# Fitting a nanobody to elongation factor 1-beta

A protein surface that mixes charged, polar and oily groups poses a chemical problem: a binder must cover the oily ones while compensating any polar group it strips of water. Here that surface belongs to elongation factor 1-beta from the Asgard group, and the binder is a nanobody.

Target sequence: MGEVLLVYEIRPETPEVTPKRLEELVRSKLPENVQMQDNPEEKPLFFGLVGIIGQFIIPEEDGAQDNLEDILNSIEEVSSIQMTFVTRL

Starting nanobody: EVQLVESGGGLVQPGRSLTLSCAASGFIFSKDIMGWYRQAPGKQRELVAAISDSYIGYADSVKGRFTISRDNAKNSIYLQMNSLRPEDTALYYCAALVIRKYDGGEYWGQGTQVTVSS

Co-folded model of the target and the binder:
């Protein structure tokens, strides 16, 4: 069974949520079958917020992308996410 | 499609007041962050004020003189600018960080000119 690479821009709720804190929070919620690449790129946003560009490897299975998105959106410090790239591996 | 349309710019004398408006379409406010940037001639675009449900912030240079407000029913934000100074002269841009749990983005308006001259 193949794997999928998903890339998300992950946006914080407030400027006090740092890129490093965002990464820590995301990693703490990921299931074992989801890999997040190291050292996500920081993305300056409007109004002094700084997001991260998270790269995730997940199983190519029905609902796997939706589950990842649900996990990311469950984090209180995350205001929104946007998929910027997807590809099969 | 998200669109932001500014209005209310003009020529005013120092010490006077002006209200800018920004009407948003293509989304309905939720957790979105909206605000104002400005760009004076020869300078970089700078943040003036921002507003969301949980946050209001101002640049130090405008604190106490400018007030940002939001009317969710009209899908609009406003910038009340009091005690205007010549250094407030700039092209003022409405900006939005549209926040949806699965999708969103950064959007600019076209800008409205404010000129403060003695």
């Amino acid at each position: 069974m193949g794997e999928v690479l998903l890339v998300y821009e992950i946006r914080p709720e407030t400027p006090e949520v740092t890129p490093k804190r965002l990464e820590e929070l995301v990693r703490s919620k990921l299931p074992e079958n989801v890999q997040m690449q190291d050292n996500p790129e920081e993305k300056p946003l409007f109004f002094g917020l700084v997001g991260i560009i998270g790269q995730f490897i997940i199983p190519e299975e029905d609902g796997a992308q939706d589950n990842l998105e649900d996990i990311l959106n469950s984090i209180e410090e995350v205001s929104s996410i946007q998929m910027t790239f997807v590809t099969r591996l | 499609e998200v669109q932001l349309v500014e209005s209310g710019g003009g020529l005013v004398q120092p010490g006077r007041s002006l209200t800018l408006s920004c009407a948003a379409s293509g989304f309905i406010f939720s957790k979105d962050i909206m605000g104002w940037y400005r760009q004076a001639p020869g300078k970089q675009r700078e943040l003036v004020a921002a507003i969301s449900d949980s946050y209001i912030g101002y640049a130090d240079s405008v604190k106490g003189r400018f007030t940002i407000s939001r009317d969710n029913a009209k899908n609009s934000i406003y910038l009340q600018m009091n005690s205007l100074r010549p250094e407030d002269t700039a092209l003022y841009y409405c900006a939005a960080l549209v926040i949806r749990k699965y999708d969103g983005g950064e959007y600019w308006g076209q800008g409205t000119q404010v000129t403060v001259s003695s």

All structures and binding changes below are computed, not measured in a laboratory. Each mutant is compared with the parent sequence, the best design so far. Numbering is sequential along each chain, with no antibody scheme, and residues are the nanobody's unless labelled as the target's.

## 1. M34I+A95V+D103Y

Mutant M34I+A95V+D103Y shows diminished predicted binding. It places branched side chains in the CDR1 and CDR3 binding loops and swaps a CDR3 acid for an aromatic ring. Neither it nor the starting design docks reliably, so contacts cannot explain the loss.

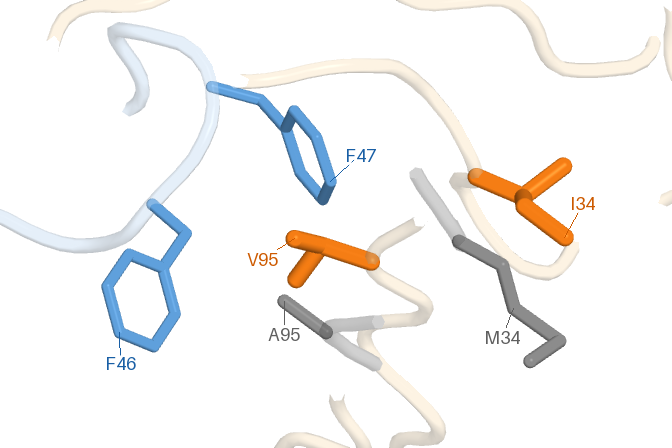
A95V and M34I near target Phe46 and Phe47, with old side chains gray, new ones orange and target residues blue. Throughout, dashed lines are the polar contacts of just the one model drawn; the text follows the consensus of the predictions, so the two can differ.

## 2. L97G+D103Y+G105P

Computation gives L97G+D103Y+G105P weaker binding. Glycine should loosen CDR3 at one point and proline stiffen it at another, but the nanobody's placement remains too uncertain to interpret.

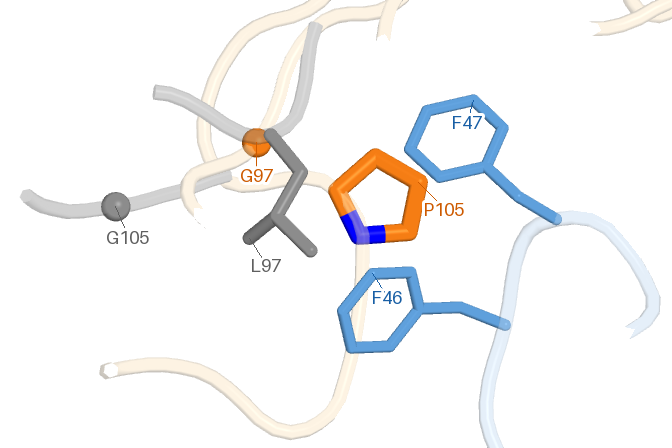
L97G and G105P near target Phe46 and Phe47, with the old binder laid onto the new pose.

## 3. Y55N+L97N+G104L

With Y55N+L97N+G104L, the modelled association seems to deteriorate. Polar amides replace a CDR2 ring and a CDR3 leucine, while position 104 gains bulk. Again, no dependable complex emerges, and the starting design stays.

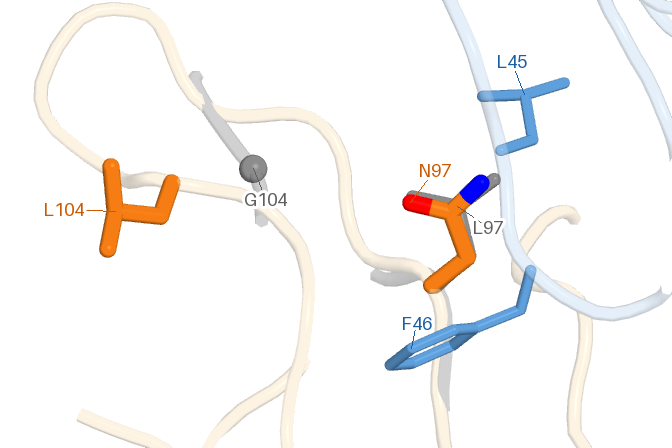
L97N and G104L near target Leu45 and Phe46, with the old binder superimposed on the new pose.

## 4. S54R+D103Y+G104A

The S54R+D103Y+G104A change greatly helps predicted binding, and a defined pose appears. In CDR2, Arg54 forms a salt bridge with target Glu13. In CDR3, the Tyr103 backbone hydrogen-bonds to target Ser80, and Ala104 rests against target Arg11. Gaining positive charge and shedding an acid plausibly suits this glutamate-rich site, though no single mutation can be credited. This becomes the parent sequence.

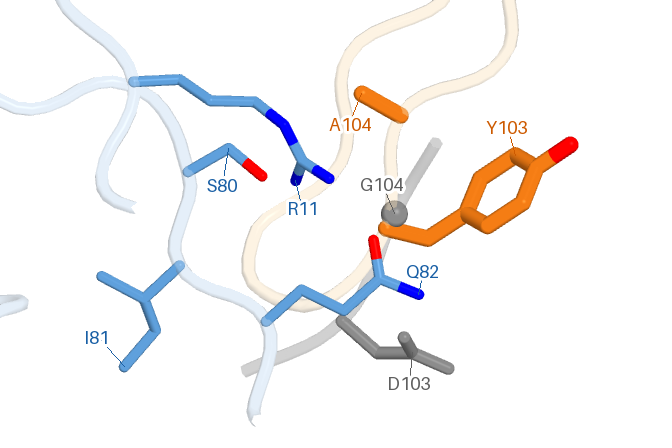
G104A and D103Y beside target Arg11, Ser80, Ile81 and Gln82.

## 5. F29S+K31R+I99S

What F29S+K31R+I99S produces is tighter predicted binding. The mutated residues explain little: Ser29 makes no lasting contact, Arg31 grazes target Glu13, and Ser99 loses most of the packing against target Ser79. Elsewhere, Arg100 and Glu106 lose contacts, while Tyr37, Arg54 and Tyr55 settle against target Phe46, Glu13 and Thr14, respectively, suggesting a better overall fit. All three mutations carry forward.

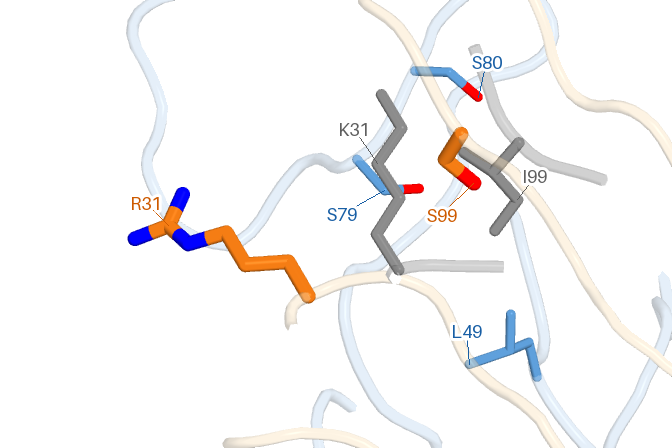
I99S and K31R, with target Leu49, Ser79 and Ser80.

## 6. S29F+R54S+Y103D

Mutant S29F+R54S+Y103D has sharply diminished computed binding. Ser54 offers target Glu13 a hydrogen bond in place of a salt bridge and packing, while Phe29 and Asp103 make no stable contact. The pose shifts, and despite new contacts from Ser99 and Glu106, Tyr37 and Tyr55 lose packing. Serine may be too small at position 54.

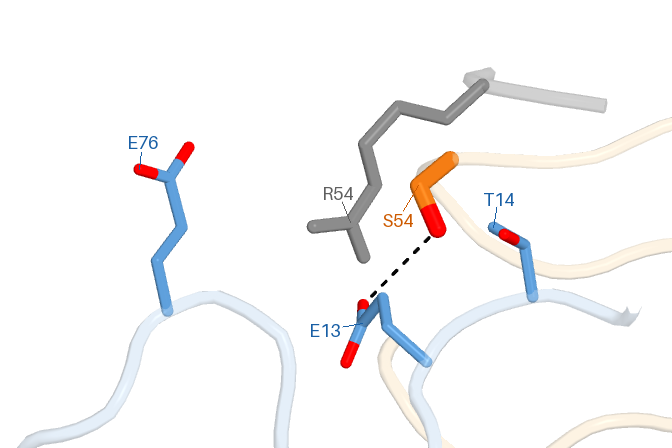
R54S beside target Glu13, Thr14 and Glu76.

## 7. R31K+S99P+A104R

The computed result for R31K+S99P+A104R is much weaker binding. Arg104 gains a salt bridge with target Glu9 but approaches target Arg11 and Lys43, which probably repel it. Pro99 meets target Ser80, and Lys31 loses touch with target Glu13. Lys101 and Tyr102 lose their hydrogen bonds to target Ile81 and Asn73, suggesting a disturbed CDR3.

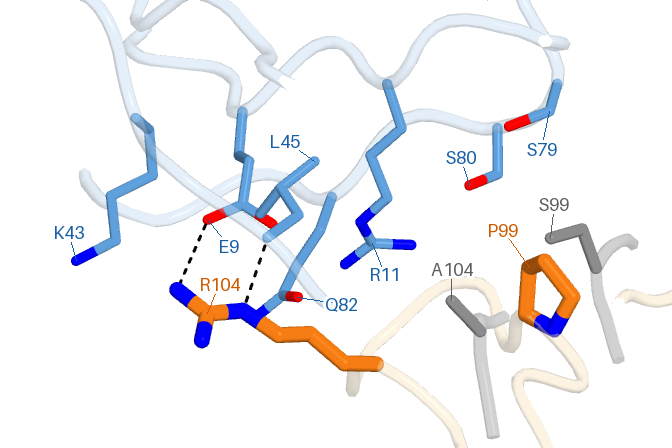
A104R and S99P among target Glu9, Arg11, Lys43 and Ser80.

## 8. I33L+R54I+G105N

With I33L+R54I+G105N, the predicted association seems to improve. Ile54 gives up the salt bridge but lies against both Glu13 and Thr14 of the target, so packing may serve as well as charge on this loop. Leu33 keeps the contacts with target Phe47 and Leu49, and Asn105 has no consistent partner. Their contributions cannot be separated, and all three enter the parent sequence.

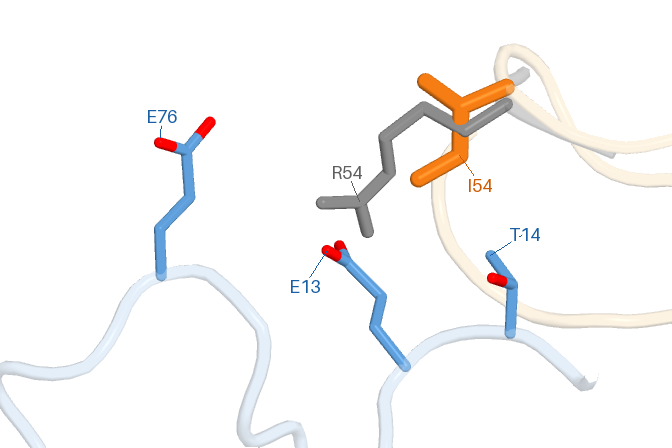
R54I beside target Glu13, Thr14 and Glu76.

## 9. Y55W+L97Y+A104Q

The Y55W+L97Y+A104Q change badly hurts modelled binding. Trp55 still covers target Thr14, Pro15 and Glu16, Tyr97 additionally reaches target Leu49, and Gln104 adds hydrogen bonds to target Arg11 and Ser80. However, Tyr102 loses its hold on target Glu69, Asn73 and Ile81. The extra bulk may win local contacts by displacing a more valuable one.

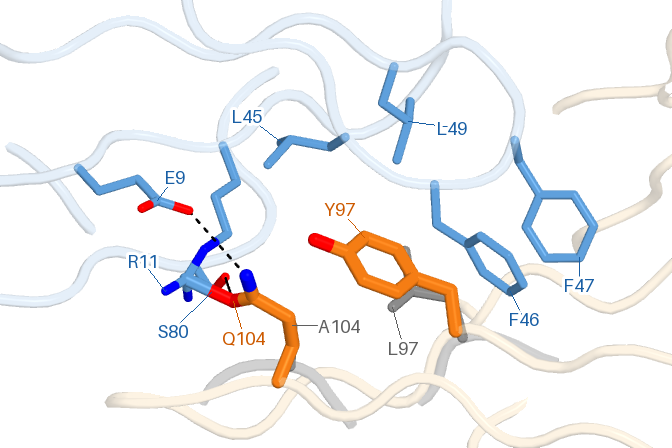
L97Y and A104Q among target Arg11, Phe46, Phe47, Leu49 and Ser80.

## 10. R31K+I54T+G57N

What R31K+I54T+G57N yields is far weaker predicted binding. In the parent sequence, Arg31 now forms a salt bridge with target Glu13, which the shorter lysine hardly reaches. Thr54 only brushes target Thr14, and Asn57 adds no steady contact. A looser grip on this target loop is the likely cause.

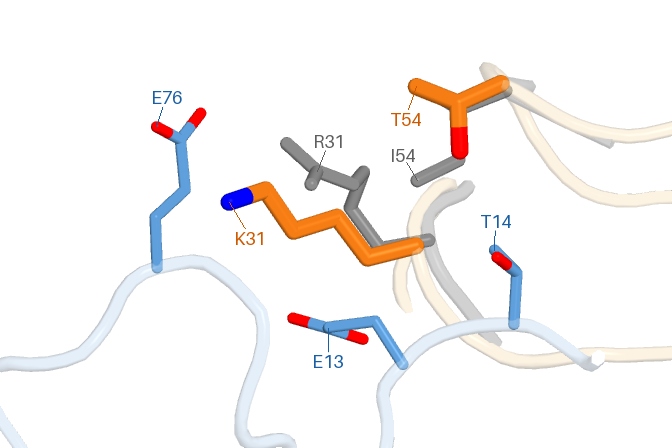
I54T and R31K beside target Glu13, Thr14 and Glu76.

## 11. M34F+K101Y+Y102T

For mutant M34F+K101Y+Y102T, expected binding is greatly diminished. Position 34 still just skims target Phe47, and Tyr101 preserves lysine's packing against target Asn73 and backbone hydrogen bond with target Ile81. Suspicion falls on Thr102, which loses target Glu69 and Asn73 and scarcely reaches target Ile81.

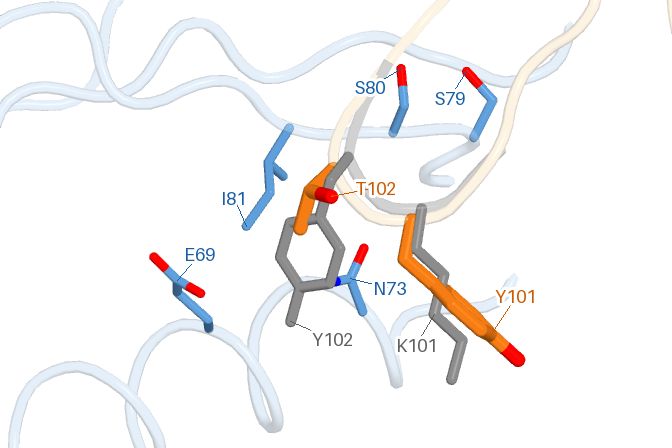
K101Y and Y102T beside target Glu69, Asn73 and Ile81.

## 12. L33D+G35A+K101V

Computation gives L33D+G35A+K101V much weaker binding, with no trustworthy pose. Aspartate puts a charge where Leu33 meets the oily target Phe47 and Leu49, a probable penalty. The added methyl at 35 or branching at 101 could also contribute.

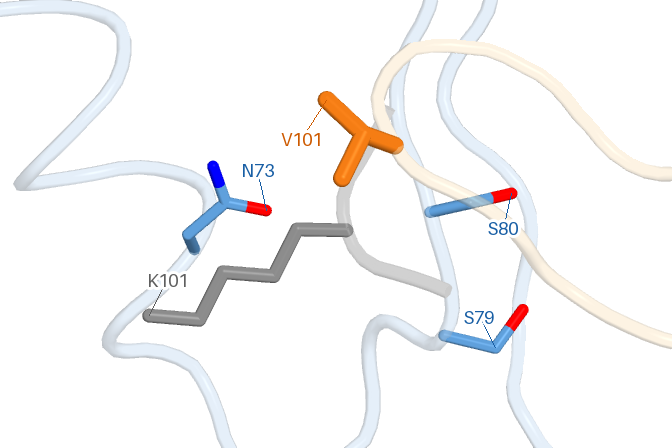
K101V near target Asn73, Ser79 and Ser80, with the mutant laid onto the earlier pose.

## 13. L33P+Y55R+Y102T

With L33P+Y55R+Y102T, the modelled association seems to deteriorate severely, and docking becomes unreliable. Each binding loop loses a packing side chain, and proline may also distort CDR1, so the damage cannot be assigned to one mutation.

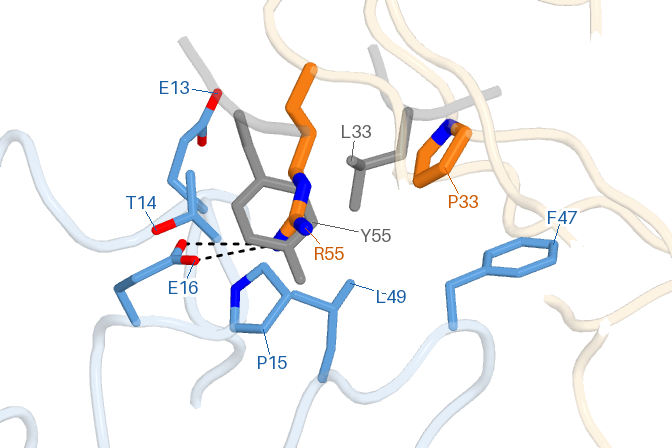
Y55R and L33P, with target Thr14, Pro15, Glu16, Phe47 and Leu49.

## 14. L33Y+S99W+R100F

The L33Y+S99W+R100F change is predicted to hurt binding greatly. Tyr33 adds a hydrogen bond to the target Glu13 backbone, Trp99 spreads over target Arg11, Leu49 and Ser79, and Phe100 disengages. Although Glu106 gains a hydrogen bond, Tyr37 and Leu97 lose packing against target Phe46, as does Lys101 against target Asn73. The large rings may unseat the existing interface.

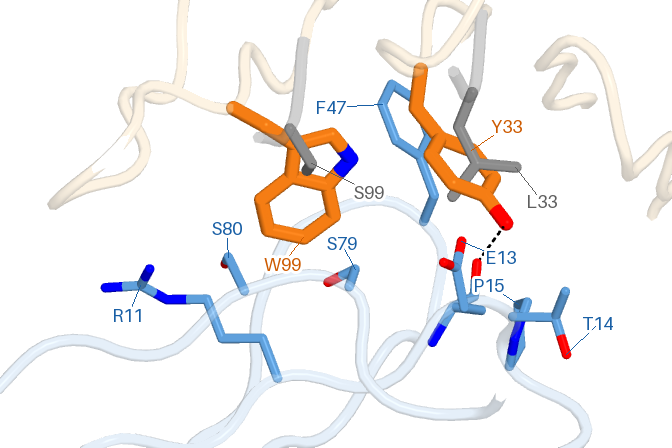
L33Y and S99W among target Arg11, Glu13, Phe47 and Ser79.

## 15. A96N+S99H+Y102S

What A96N+S99H+Y102S produces is far weaker computed binding, without a settled pose. Serine removes the Tyr102 ring from target Glu69 and Ile81, a plausible cause, though enlarging the lightly engaged positions 96 and 99 may matter too.

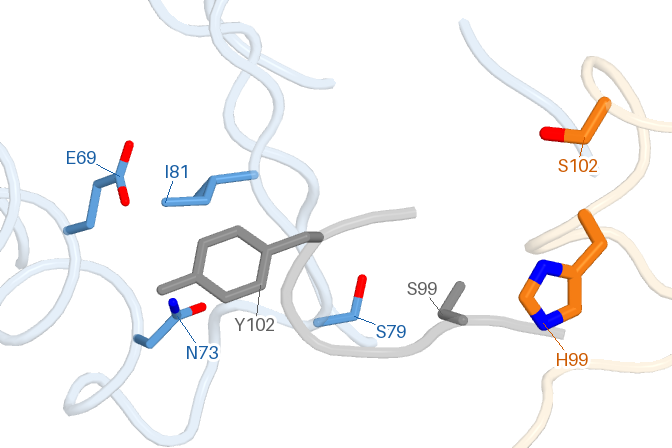
Y102S and S99H near target Glu69, Asn73, Ser79 and Ile81, with the mutant placed on the earlier pose.

## 16. M34L+R100P+Y102I

Mutant M34L+R100P+Y102I shows steeply diminished predicted binding. Positions 34 and 100 remain marginal contacts, while Ile102 only grazes target Asn73 and Ile81. New hydrogen bonds from Lys101 to the target backbone do not compensate. Hydrophobicity alone seems insufficient at 102, although proline could also strain CDR3.

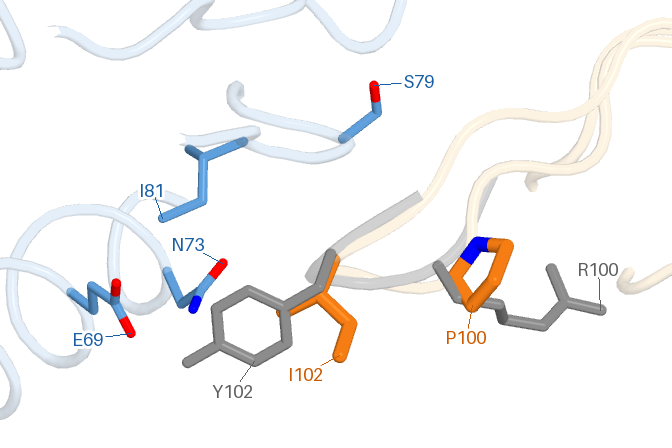
Y102I and R100P beside target Glu69, Asn73, Ser79 and Ile81.

## 17. R31F+A96R+K101S

The computed result for R31F+A96R+K101S is much weaker binding, with the placement unresolved. Phe31 cannot form a salt bridge with target Glu13, Arg96 may crowd target Phe46 and Phe47, and Ser101 offers target Asn73 less surface. Any of these could be responsible.

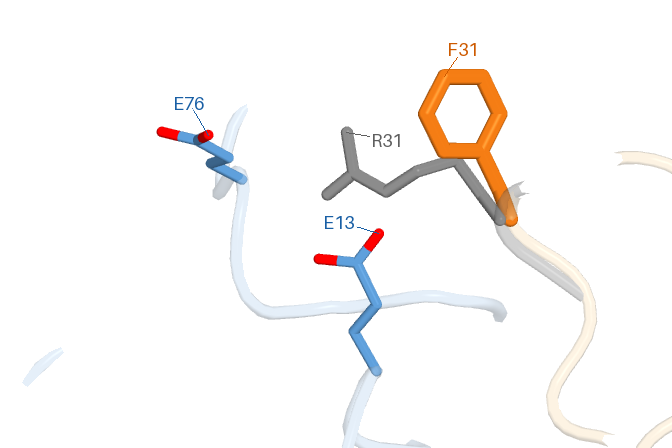
R31F near target Glu13 and Glu76, with the mutant superimposed on the earlier pose.

## 18. I54L+R100K+Y102F

With I54L+R100K+Y102F, the predicted association seems to hold. Leu54 retains the packing against target Glu13 and Thr14, and Lys100 stays peripheral. Phe102 loses the hydrogen bond to target Asn73 but still covers target Glu69 and Ile81, suggesting that the ring matters more than its hydroxyl. With no clear gain, the parent sequence stays.

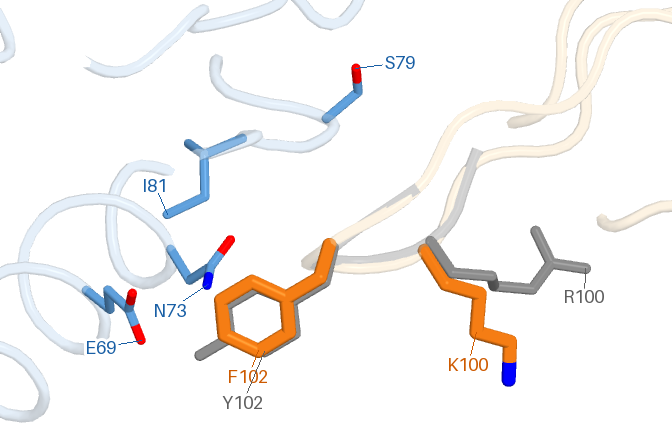
Y102F and R100K beside target Glu69, Asn73, Ser79 and Ile81.

## What this target wants

The best design is mutant 8, which carries F29S+K31R+I33L+S54I+I99S+D103Y+G104A+G105N relative to the start. Its predicted binding is far better, and its interface is confidently modelled.

Final sequence: EVQLVESGGGLVQPGRSLTLSCAASGFISSRDLMGWYRQAPGKQRELVAAISDIYIGYADSVKGRFTISRDNAKNSIYLQMNSLRPEDTALYYCAALVSRKYYANEYWGQGTQVTVSS

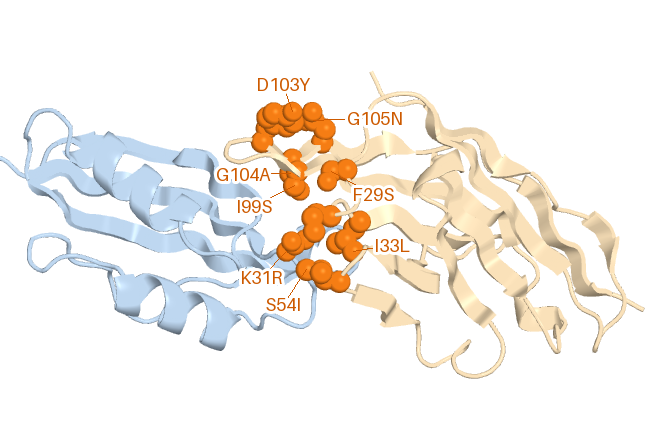
The final complex, with the target pale blue, the binder pale orange and side chains that differ from the start as orange spheres.

The predictions favor a largely hydrophobic cradle for target Phe46 and Phe47, built from Leu33, Ala50, Ala95 and Leu97 with framework Tyr37, Leu47 and Trp108. Along the target loop from Glu13 to Glu16, they favor arginine at 31 for a salt bridge, isoleucine or leucine at 54, and tyrosine at 55. In CDR3, they favor backbone pairing between position 101 and target Ile81, tyrosine or phenylalanine at 102, and a small alanine at 104 against target Arg11.

Because the mutations come in groups, the warnings are inferences: avoid charge or proline at 33, small polar residues at 54, losing the ring at 102, and long side chains at 104. Bulky additions that gain contacts while dislodging established ones are also predicted to bind worse.